Substitutions in a minibinder against ankyrin

The target was ankyrin, with this sequence: MEAEFEGEFETHLTVRLDPRPGTGGAEADESARLERWAERNGLKLTHILLDRGAVPDQPMLTEQGRGSLTGRRSAARLRSAELRAAGFSVVRVKIEAAPWNEDIPRTADEAAALSPVCHFEHHIKLTLSGEPELAVARAVAERHSAHLSRNARRAVQEGRHERFVTQRCRAVGRPQARARLDALLGALGAAGLEVLEVEEEFVVHDDHPAVDAGWIDERTGAPV

The binder started as: MKLTKRQREQLEIIRQLAYRAERERMSPKYELRIFLRAWRKDGKIVLRIETWVKDSYGEWFLRSWKSPRFDTFDELYDYYMNQ

The two are predicted to dock like this:
């Protein structure tokens, strides 16, 4: 039987914003339409801009839920169908389990027995004073298998810039993933960078990981 | 940061709201702790909300969130009361 990771989940649906034929609309019109759809359906919309990569602009809907992976996949399929019926292009569904769920691997051997899509993913939000700190943050992140992104809709406030650092830890259990997170947090602190948020997650489903191509260097013992 | 009695009471209300929200979405078998810390940064008030979850194997996991920066404690309180 496959692992079900019973517990808490977040589902991320990435939408490609294309102008609809015959509307004369720009991408901005489609963004506003998606925002209204998300509000009507109780979903959070975040417009993520990756620091680099093949698809840097990633509008993303987020839905929280409880249950099993099978149940969460079914719920995600329903949401995808609803979005497509409303005329949106859903290009990726990613499901993340809370690290305290059932079946989260405790060792590298347990991690190796899971689908190759499964990995720990840590999200750190930084507040930065400008380009010098941004360059430092990028350098620290790259040394720790992590890469930057931002919320495209978040304006600079009080001369501060917010950035997300996303760290991925593959083929490890929870204790080693936590050690890598602690090392990253330690390096960020030693560099004088201010951390706002820390979140640990475990990816259990991703139907289009190539959307992140060029953003995060995915090493699994051989070049990819 | 030194807090007045009113400010400590406001933080406890915020903590209780955060606890109820997390408890409602989380299985009761997981132990949940919510901690708040407020401080000043560059003359502004910031709140950190730490959510600690202990699984059935005794391992603790952290999620933490910082508020926007506020000029007054009442603005911080109102922000969370309107969530």
């Amino acid at each position: 039987m496959e692992a079900e990771f019973e517990g808490e989940f977040e589902t991320h649906l990435t939408v490609r914003l294309d102008p609809r034929p015959g509307t004369g609309g720009a991408e901005a019109d489609e963004s506003a339409r998606l925002e209204r759809w998300a509000e009507r359906n109780g979903l959070k919309l975040t417009h993520i801009l990756l620091d680099r990569g093949a698809v840097p602009d990633q509008p993303m809907l987020t839905e929280q839920g409880r249950g099993s992976l099978t149940g969460r996949r079914s719920a995600a399929r329903l949401r995808s169908a609803e979005l497509r019926a409303a005329g949106f292009s859903v290009v990726r569904v990613k499901i993340e389990a809370a690290p305290w769920n059932e079946d989260i691997p405790r060792t590298a051997d347990e991690a190796a027995a899971l689908s190759p899509v499964c990995h720990f993913e840590h999200h750190i939000k930084l507040t930065l004073s400008g380009e010098p700190e941004l360059a430092v943050a990028r350098a620290v992140a790259e040394r720790h298998s992590a890469h930057l992104s931002r919320n495209a809709r978040r304006a600079v406030q009080e001369g501060r810039h917010e950035r997300f650092v996303t760290q991925r830890c593959r083929a490890v259990g929870r204790p080693q993933a936590r050690a890598r997170l602690d090392a990253l947090l330690g390096a960020l602190g030693a560099a004088g960078l201010e951390v706002l948020e820390v979140e640990e997650e475990f990816v259990v489903h991703d139907d289009h990981p190539a959307v992140d191509a060029g953003w995060i260097d995915e090493r699994t013992g051989a070049p990819v | 940061m030194k807090l007045t009695k009113r400010q400590r009471e406001q933080l406890e209300i915020i903590r209780q709201l955060a606890y109820r929200a997390e408890r409602e979405r989380m299985s009761p078998k997981y132990e949940l702790r919510i901690f708040l810390r407020a401080w000043r940064k560059d003359g502004k008030i910031v709140l950190r909300i730490e959510t600690w979850v202990k699984d059935s194997y005794g391992e603790w996991f952290l999620r933490s969130w910082k508020s926007p920066r506020f000029d007054t404690f009442d603005e911080l309180y109102d922000y969370y009361m309107n969530q």

All structures and binding outcomes here are computational predictions, and none was measured.

The first step, Arg25Lys/Met26Ser/Arg69Glu, was predicted to destabilize the complex greatly relative to the starting design, which remained the reference, the best design so far. The variant could not be placed reliably on the target. Binder Arg25 and Met26 had only grazed the area around target Glu8 and Arg66, but binder Arg69 had formed a salt bridge with target Glu194. Reversing that charge may have cost more than it gained near target Arg160.

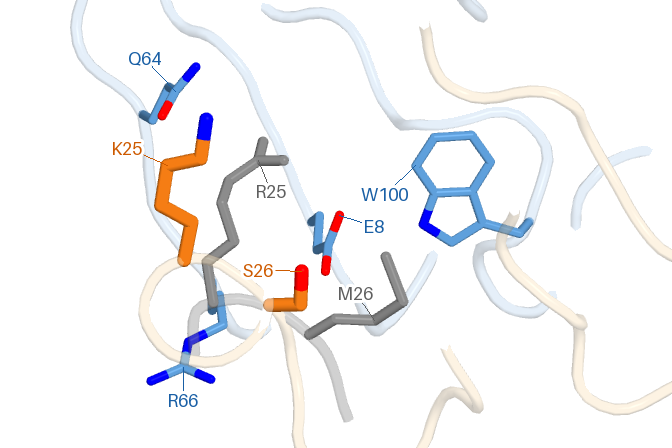
Arg25Lys/Met26Ser near target Glu8, Gln64, Arg66 and Trp100, with old side chains gray, new ones orange and target residues blue. The close-ups each come from a single predicted structure, whose polar contacts are dashed; the discussion ignores those that don't recur across predictions.

The predicted outcome for Ser27Ala/Arg63Tyr/Arg69Phe was a heavy loss, with no dependable pose. Arg63, on the binder's third strand, had lain against target Trp100 and paired with target Glu199. Neither tyrosine there nor phenylalanine at binder position 69 could preserve a salt bridge to the target's acidic strand, a plausible cause. Binder Ser27 had made little contact.

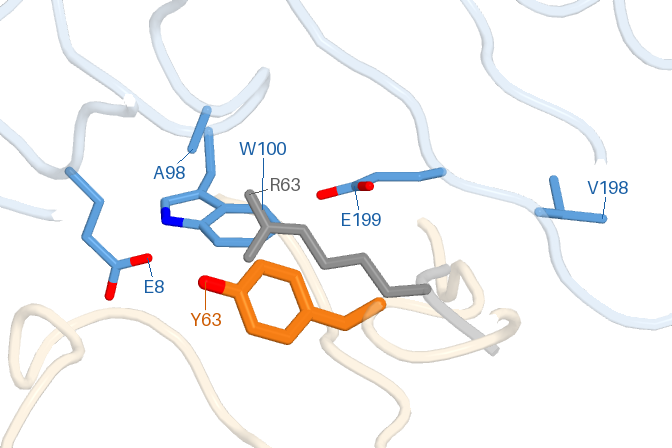
Arg63Tyr laid onto the earlier pose, near target Glu8, Trp100 and Glu199.

The Glu24Ile/Tyr57Glu/Arg63Asn variant was expected to bind far worse, and it too lacked a convincing pose. Binder Glu24 and Tyr57 had been at the fringe of the interface, so suspicion fell on position 63, where asparagine offered neither arginine's charge nor its reach across target Trp100.

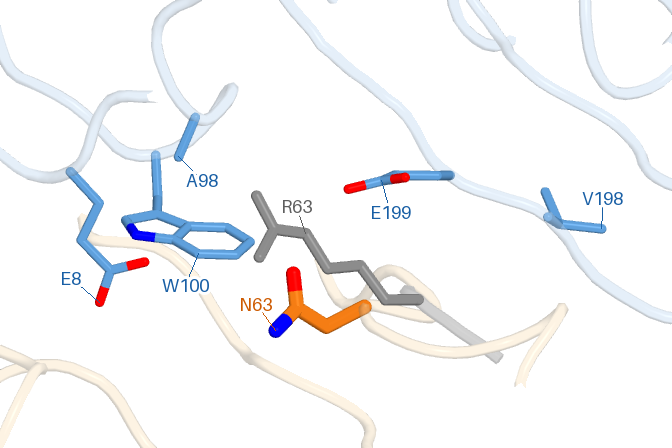
Arg63Asn laid onto the earlier pose, near target Glu8, Trp100 and Glu199.

Lys2Arg/Glu22Met/Arg63Trp was predicted to stabilize the complex greatly and became the reference. Binder Trp63 gave up the salt bridge but packed against target Pro99, Trp100, Glu199 and Glu200, and made backbone hydrogen bonds with Glu200. Met22, in the binder's first helix, reached target Trp100 where glutamate had made no steady contact, while Arg2 stayed out of the interface.

The pose shifted too. Binder Met26 joined the cluster on target Trp100, and binder Trp65 replaced Ser64 as the backbone partner of target Val198. Burying the target's tryptophan among large nonpolar side chains probably drove the gain, though no substitution was tested alone.

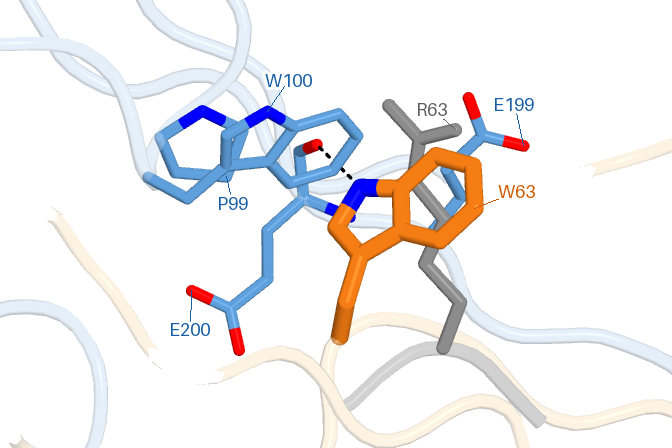
Arg63Trp near target Pro99, Trp100, Glu199 and Glu200, with the old binder laid onto the new pose.

For Ser56Lys/Ser64Glu/Lys66Tyr, the computed outcome was a large loss. In a binder loop, Lys56 gained a salt bridge to target Glu102 but lost serine's hydrogen bonds to the backbone of target Trp100 and Asn101. Binder Glu64 and Tyr66 paired with target Val198 and Leu196, as in the starting design, and binder Met26 left target Trp100. The strand seemed to have slipped back into its earlier register.

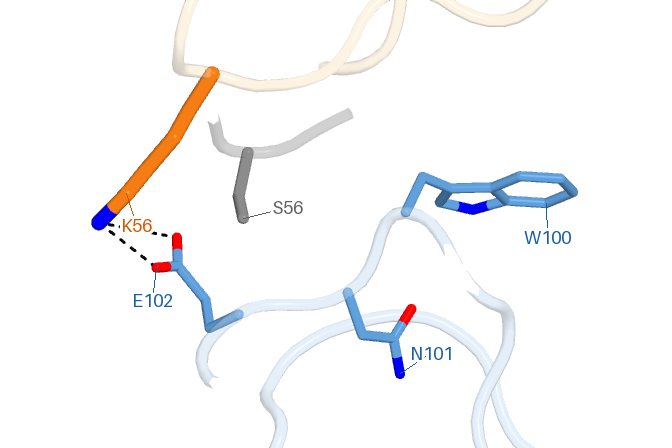
Ser56Lys beside target Trp100, Asn101 and Glu102.

With Ser27Asp/Glu59Gln/Leu62Lys, the modelled interface bound far worse and no reliable pose emerged. The backbones of binder Ser27 and Leu62 had hydrogen-bonded to target Glu8 and Arg178, respectively, while binder Glu59 had only brushed target Arg174. Aspartate beside a glutamate and lysine beside an arginine could each have introduced repulsion.

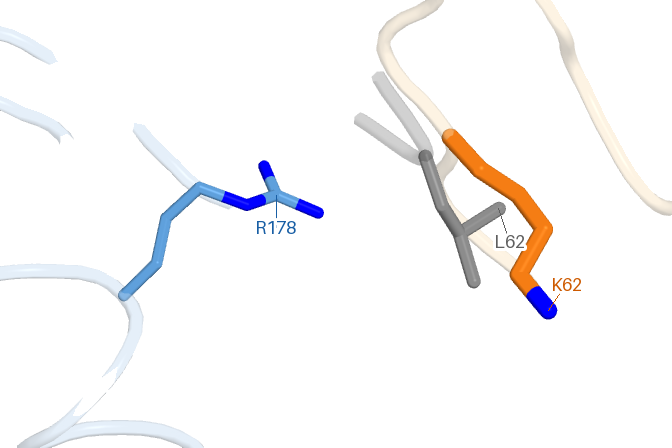
Leu62Lys beside target Arg178.

Arg25Ala/Tyr30Phe/Ser56Gln sharply destabilized the predicted complex, leaving its geometry uncertain. In the reference, binder Arg25 formed a salt bridge with target Glu10 and lay against Gln64, neither of which alanine could be expected to reproduce. Binder Tyr30 and Ser56 had both hydrogen-bonded to the target backbone, and both lost their hydroxyls, so the damage may have been shared.

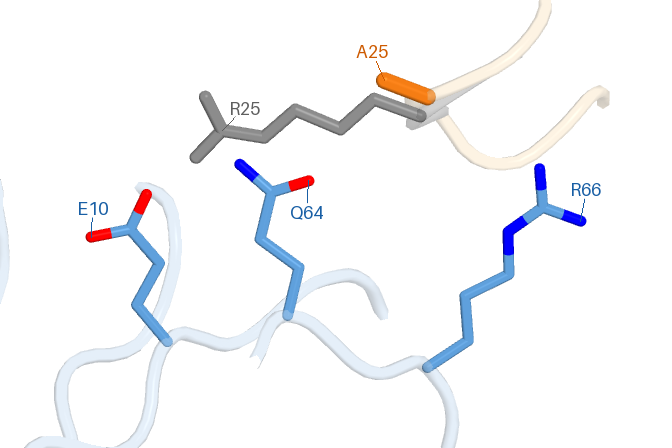
Arg25Ala laid onto the earlier pose, near target Glu10, Gln64 and Arg66.

Against the reference, Ser56Phe/Trp63Val/Lys66Tyr came out as a large predicted loss. Binder Val63 kept the backbone pairing with target Glu200 and still touched Trp100, but no longer packed against Pro99, Glu199 or Glu200. Binder Phe56 lost the hydrogen bond to target Asn101, and binder Tyr66 added packing on target Leu196. Strand pairing apparently could not make up for the missing indole and hydroxyl.

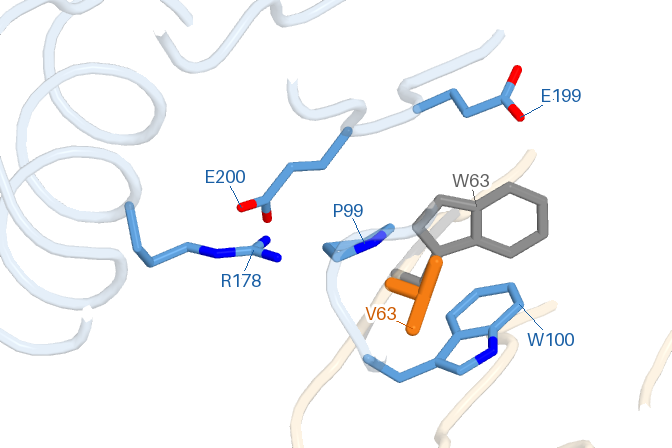
Trp63Val near target Pro99, Trp100, Arg178, Glu199 and Glu200.

The Met26Asn/Trp63Lys/Trp65Arg variant was computed to bind much more weakly, without a trustworthy pose. Binder Met26 and Trp63 had covered target Trp100, and binder Trp65 had rested on target Val195 and Val198. Despite the many glutamates nearby, polar and positive side chains were probably poor replacements over these nonpolar patches.

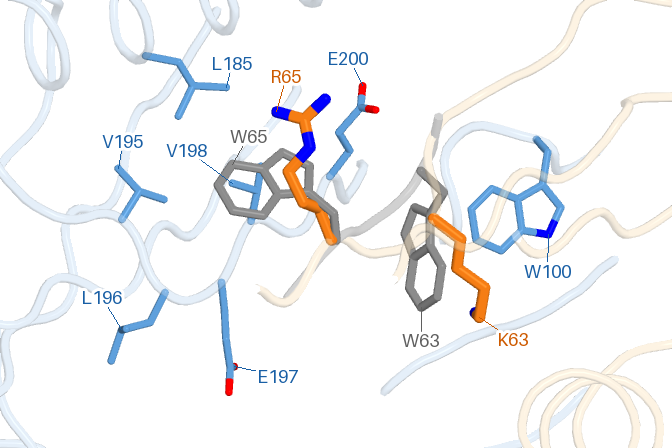
Trp63Lys/Trp65Arg near target Trp100, Val195, Val198 and Glu200.

Glu24Arg/Leu32Ser/Asp78Ser stabilized the modelled complex and was carried forward as the reference. Binder Arg24 kept the same backbone hydrogen bond to target Arg66, and binder positions 32 and 78 had no steady target contact before or after. Elsewhere, binder Ser27 gained a hydrogen bond to target Glu8 and binder Tyr30 one to the backbone of target Glu102, while binder Arg25 lost its packing on target Gln64. The substituted residues' own contacts did not explain the gain, although shedding negative charge may have suited this acidic surface.

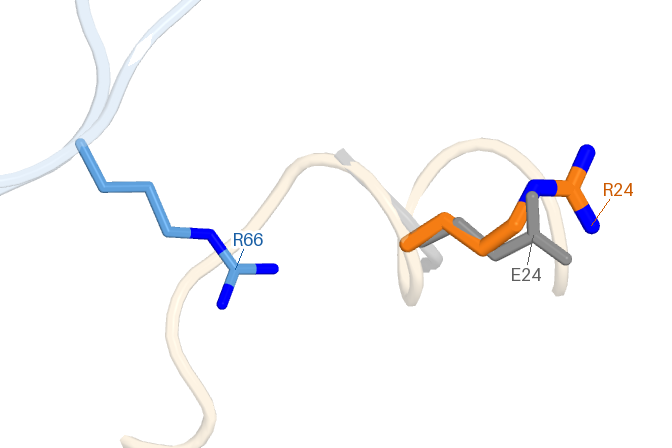
Glu24Arg beside target Arg66.

The predicted result of Met26Phe/Thr51Val/Phe61Gln was a severe loss, with no credible placement. Binder Phe61 had packed against target Pro99, Trp100 and Arg174, and glutamine removed that aromatic surface. Phenylalanine at binder position 26 may also have fitted target Trp100 less well than flexible methionine. Binder Thr51 had made no steady target contact.

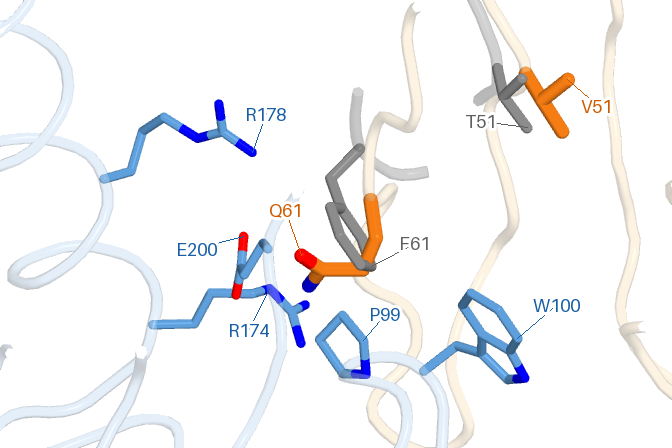
Phe61Gln/Thr51Val laid onto the earlier pose, near target Pro99, Trp100 and Arg174.

The Arg24Val/Tyr30Arg/Ser56Thr variant was predicted to bind about as well as the reference, which was retained. Binder Val24 kept the backbone hydrogen bond to target Arg66, so arginine was apparently dispensable there. Binder Arg30 still contacted target Glu6 and Trp100, and traded tyrosine's contacts with Gly7, Asn101 and Glu102 for a salt bridge to Glu8. That bridge may have offset several losses, including binder Thr56's hydrogen bonds, binder Met22's packing on target Trp100 and binder Lys29's salt bridge to target Glu102.

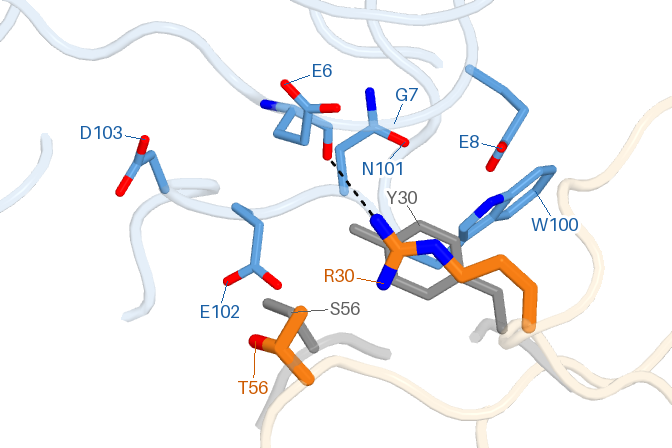
Tyr30Arg/Ser56Thr near target Glu6, Glu8, Trp100, Asn101 and Glu102.

Arg23Trp/Arg25Lys/Leu62Glu was computed to destabilize the complex greatly. Although still positive, binder Lys25 lost both the salt bridge to target Glu10 and the backbone hydrogen bond to Arg66, suggesting that arginine's reach and shape mattered. Binder Glu62 lost the backbone hydrogen bond to target Arg178 and hardly touched it despite the complementary charge, perhaps because target Glu200 was also close. Binder Trp23 found no steady partner.

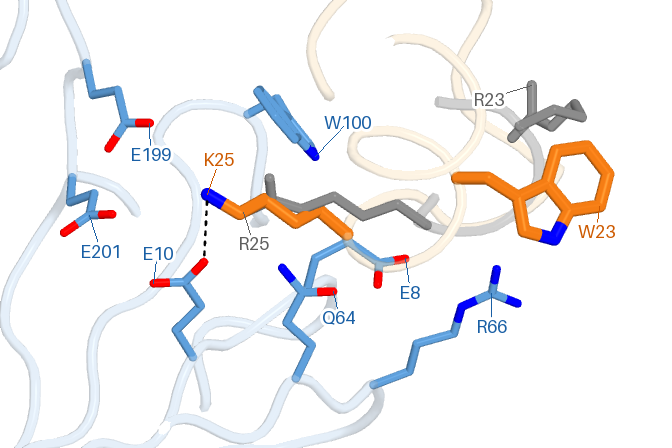
Arg25Lys/Arg23Trp near target Glu8, Glu10, Gln64 and Arg66.

For Tyr30Pro/Leu62Tyr/Lys66Leu, the prediction was a large loss and an unresolved pose. Proline could reproduce neither the reach nor the hydrogen bonding of binder Tyr30 between the target loops carrying Glu6 and Trp100. Binder Leu62 and Lys66 had contacted target Arg178 and Glu197, respectively, so disruption along the strand may have contributed.

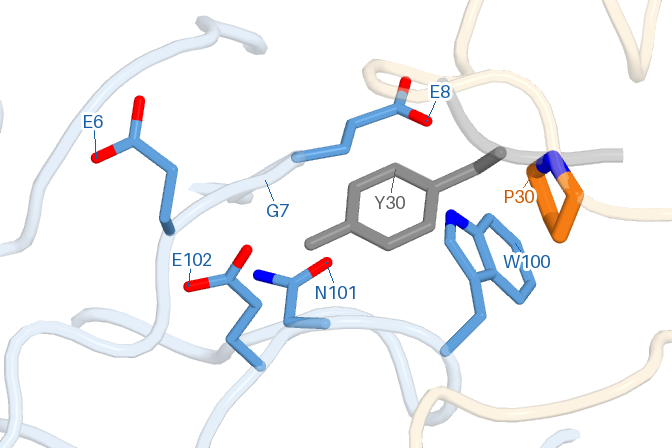
Tyr30Pro near target Glu6, Gly7, Trp100, Asn101 and Glu102.

With Lys29Pro/Trp65Phe/Lys66Trp, the interface was expected to bind far worse. Binder Phe65 and Trp66 kept their predecessors' contacts with target Val195, Glu197 and Val198, but binder Pro29 lost the salt bridge to target Glu102. Binder Arg25 and Met26 also lost their backbone hydrogen bonds to target Arg66, despite new contacts from binder Arg25 to target Glu199 and binder Ser27 to target Arg66. Proline may have distorted this binder loop.

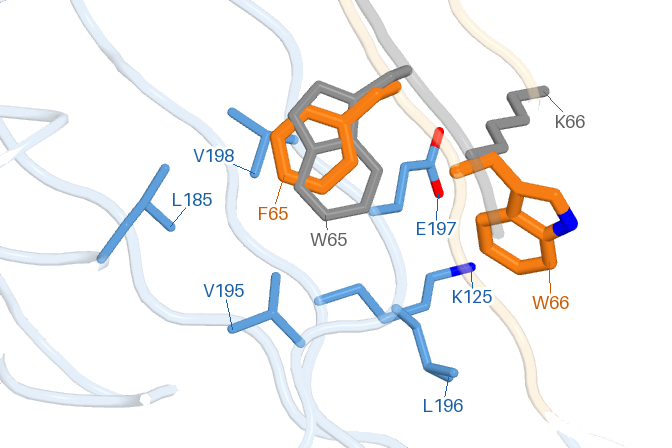
Trp65Phe/Lys66Trp near target Val195, Leu196, Glu197 and Val198.

The best design combined Lys2Arg/Glu22Met/Arg63Trp with Glu24Arg/Leu32Ser/Asp78Ser. It had a confidently modelled interface and was predicted to bind far better than the starting design.

Its sequence was: MRLTKRQREQLEIIRQLAYRAMRRRMSPKYESRIFLRAWRKDGKIVLRIETWVKDSYGEWFLWSWKSPRFDTFDELYSYYMNQ

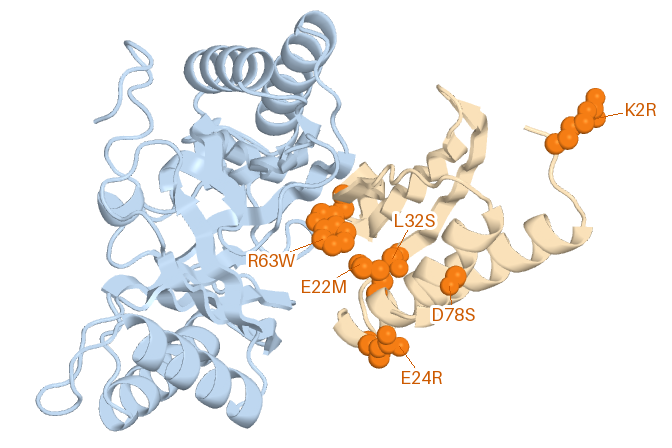
The final complex, with the target pale blue, the binder pale orange and side chains that differ from the start as orange spheres.

Taken together, the predictions favored a binder that enclosed target Trp100 with nonpolar side chains: tryptophan at binder position 63, phenylalanine at 61, valine at 53 and methionines at 22 and 26. They also favored backbone pairing with the target strand from Leu196 to Glu200, with binder Trp65 covering target Val195 and Val198.

Around that core, the preferred designs kept binder Arg25, Lys29 and Arg69 opposite target Glu10, Glu102 and Glu194, and binder Asp55 opposite target Arg174. Binder position 30 accepted tyrosine or arginine, both long and able to hydrogen-bond, and position 56 accepted small serine or threonine.

The predictions disfavored small or charged replacements for binder Trp63, polar replacements in the nonpolar cluster, bulk at 56, proline at 29 or 30, and every tested replacement of binder Arg25, Leu62 or Lys66. Because substitutions always came in groups, these preferences remained inferences about individual positions.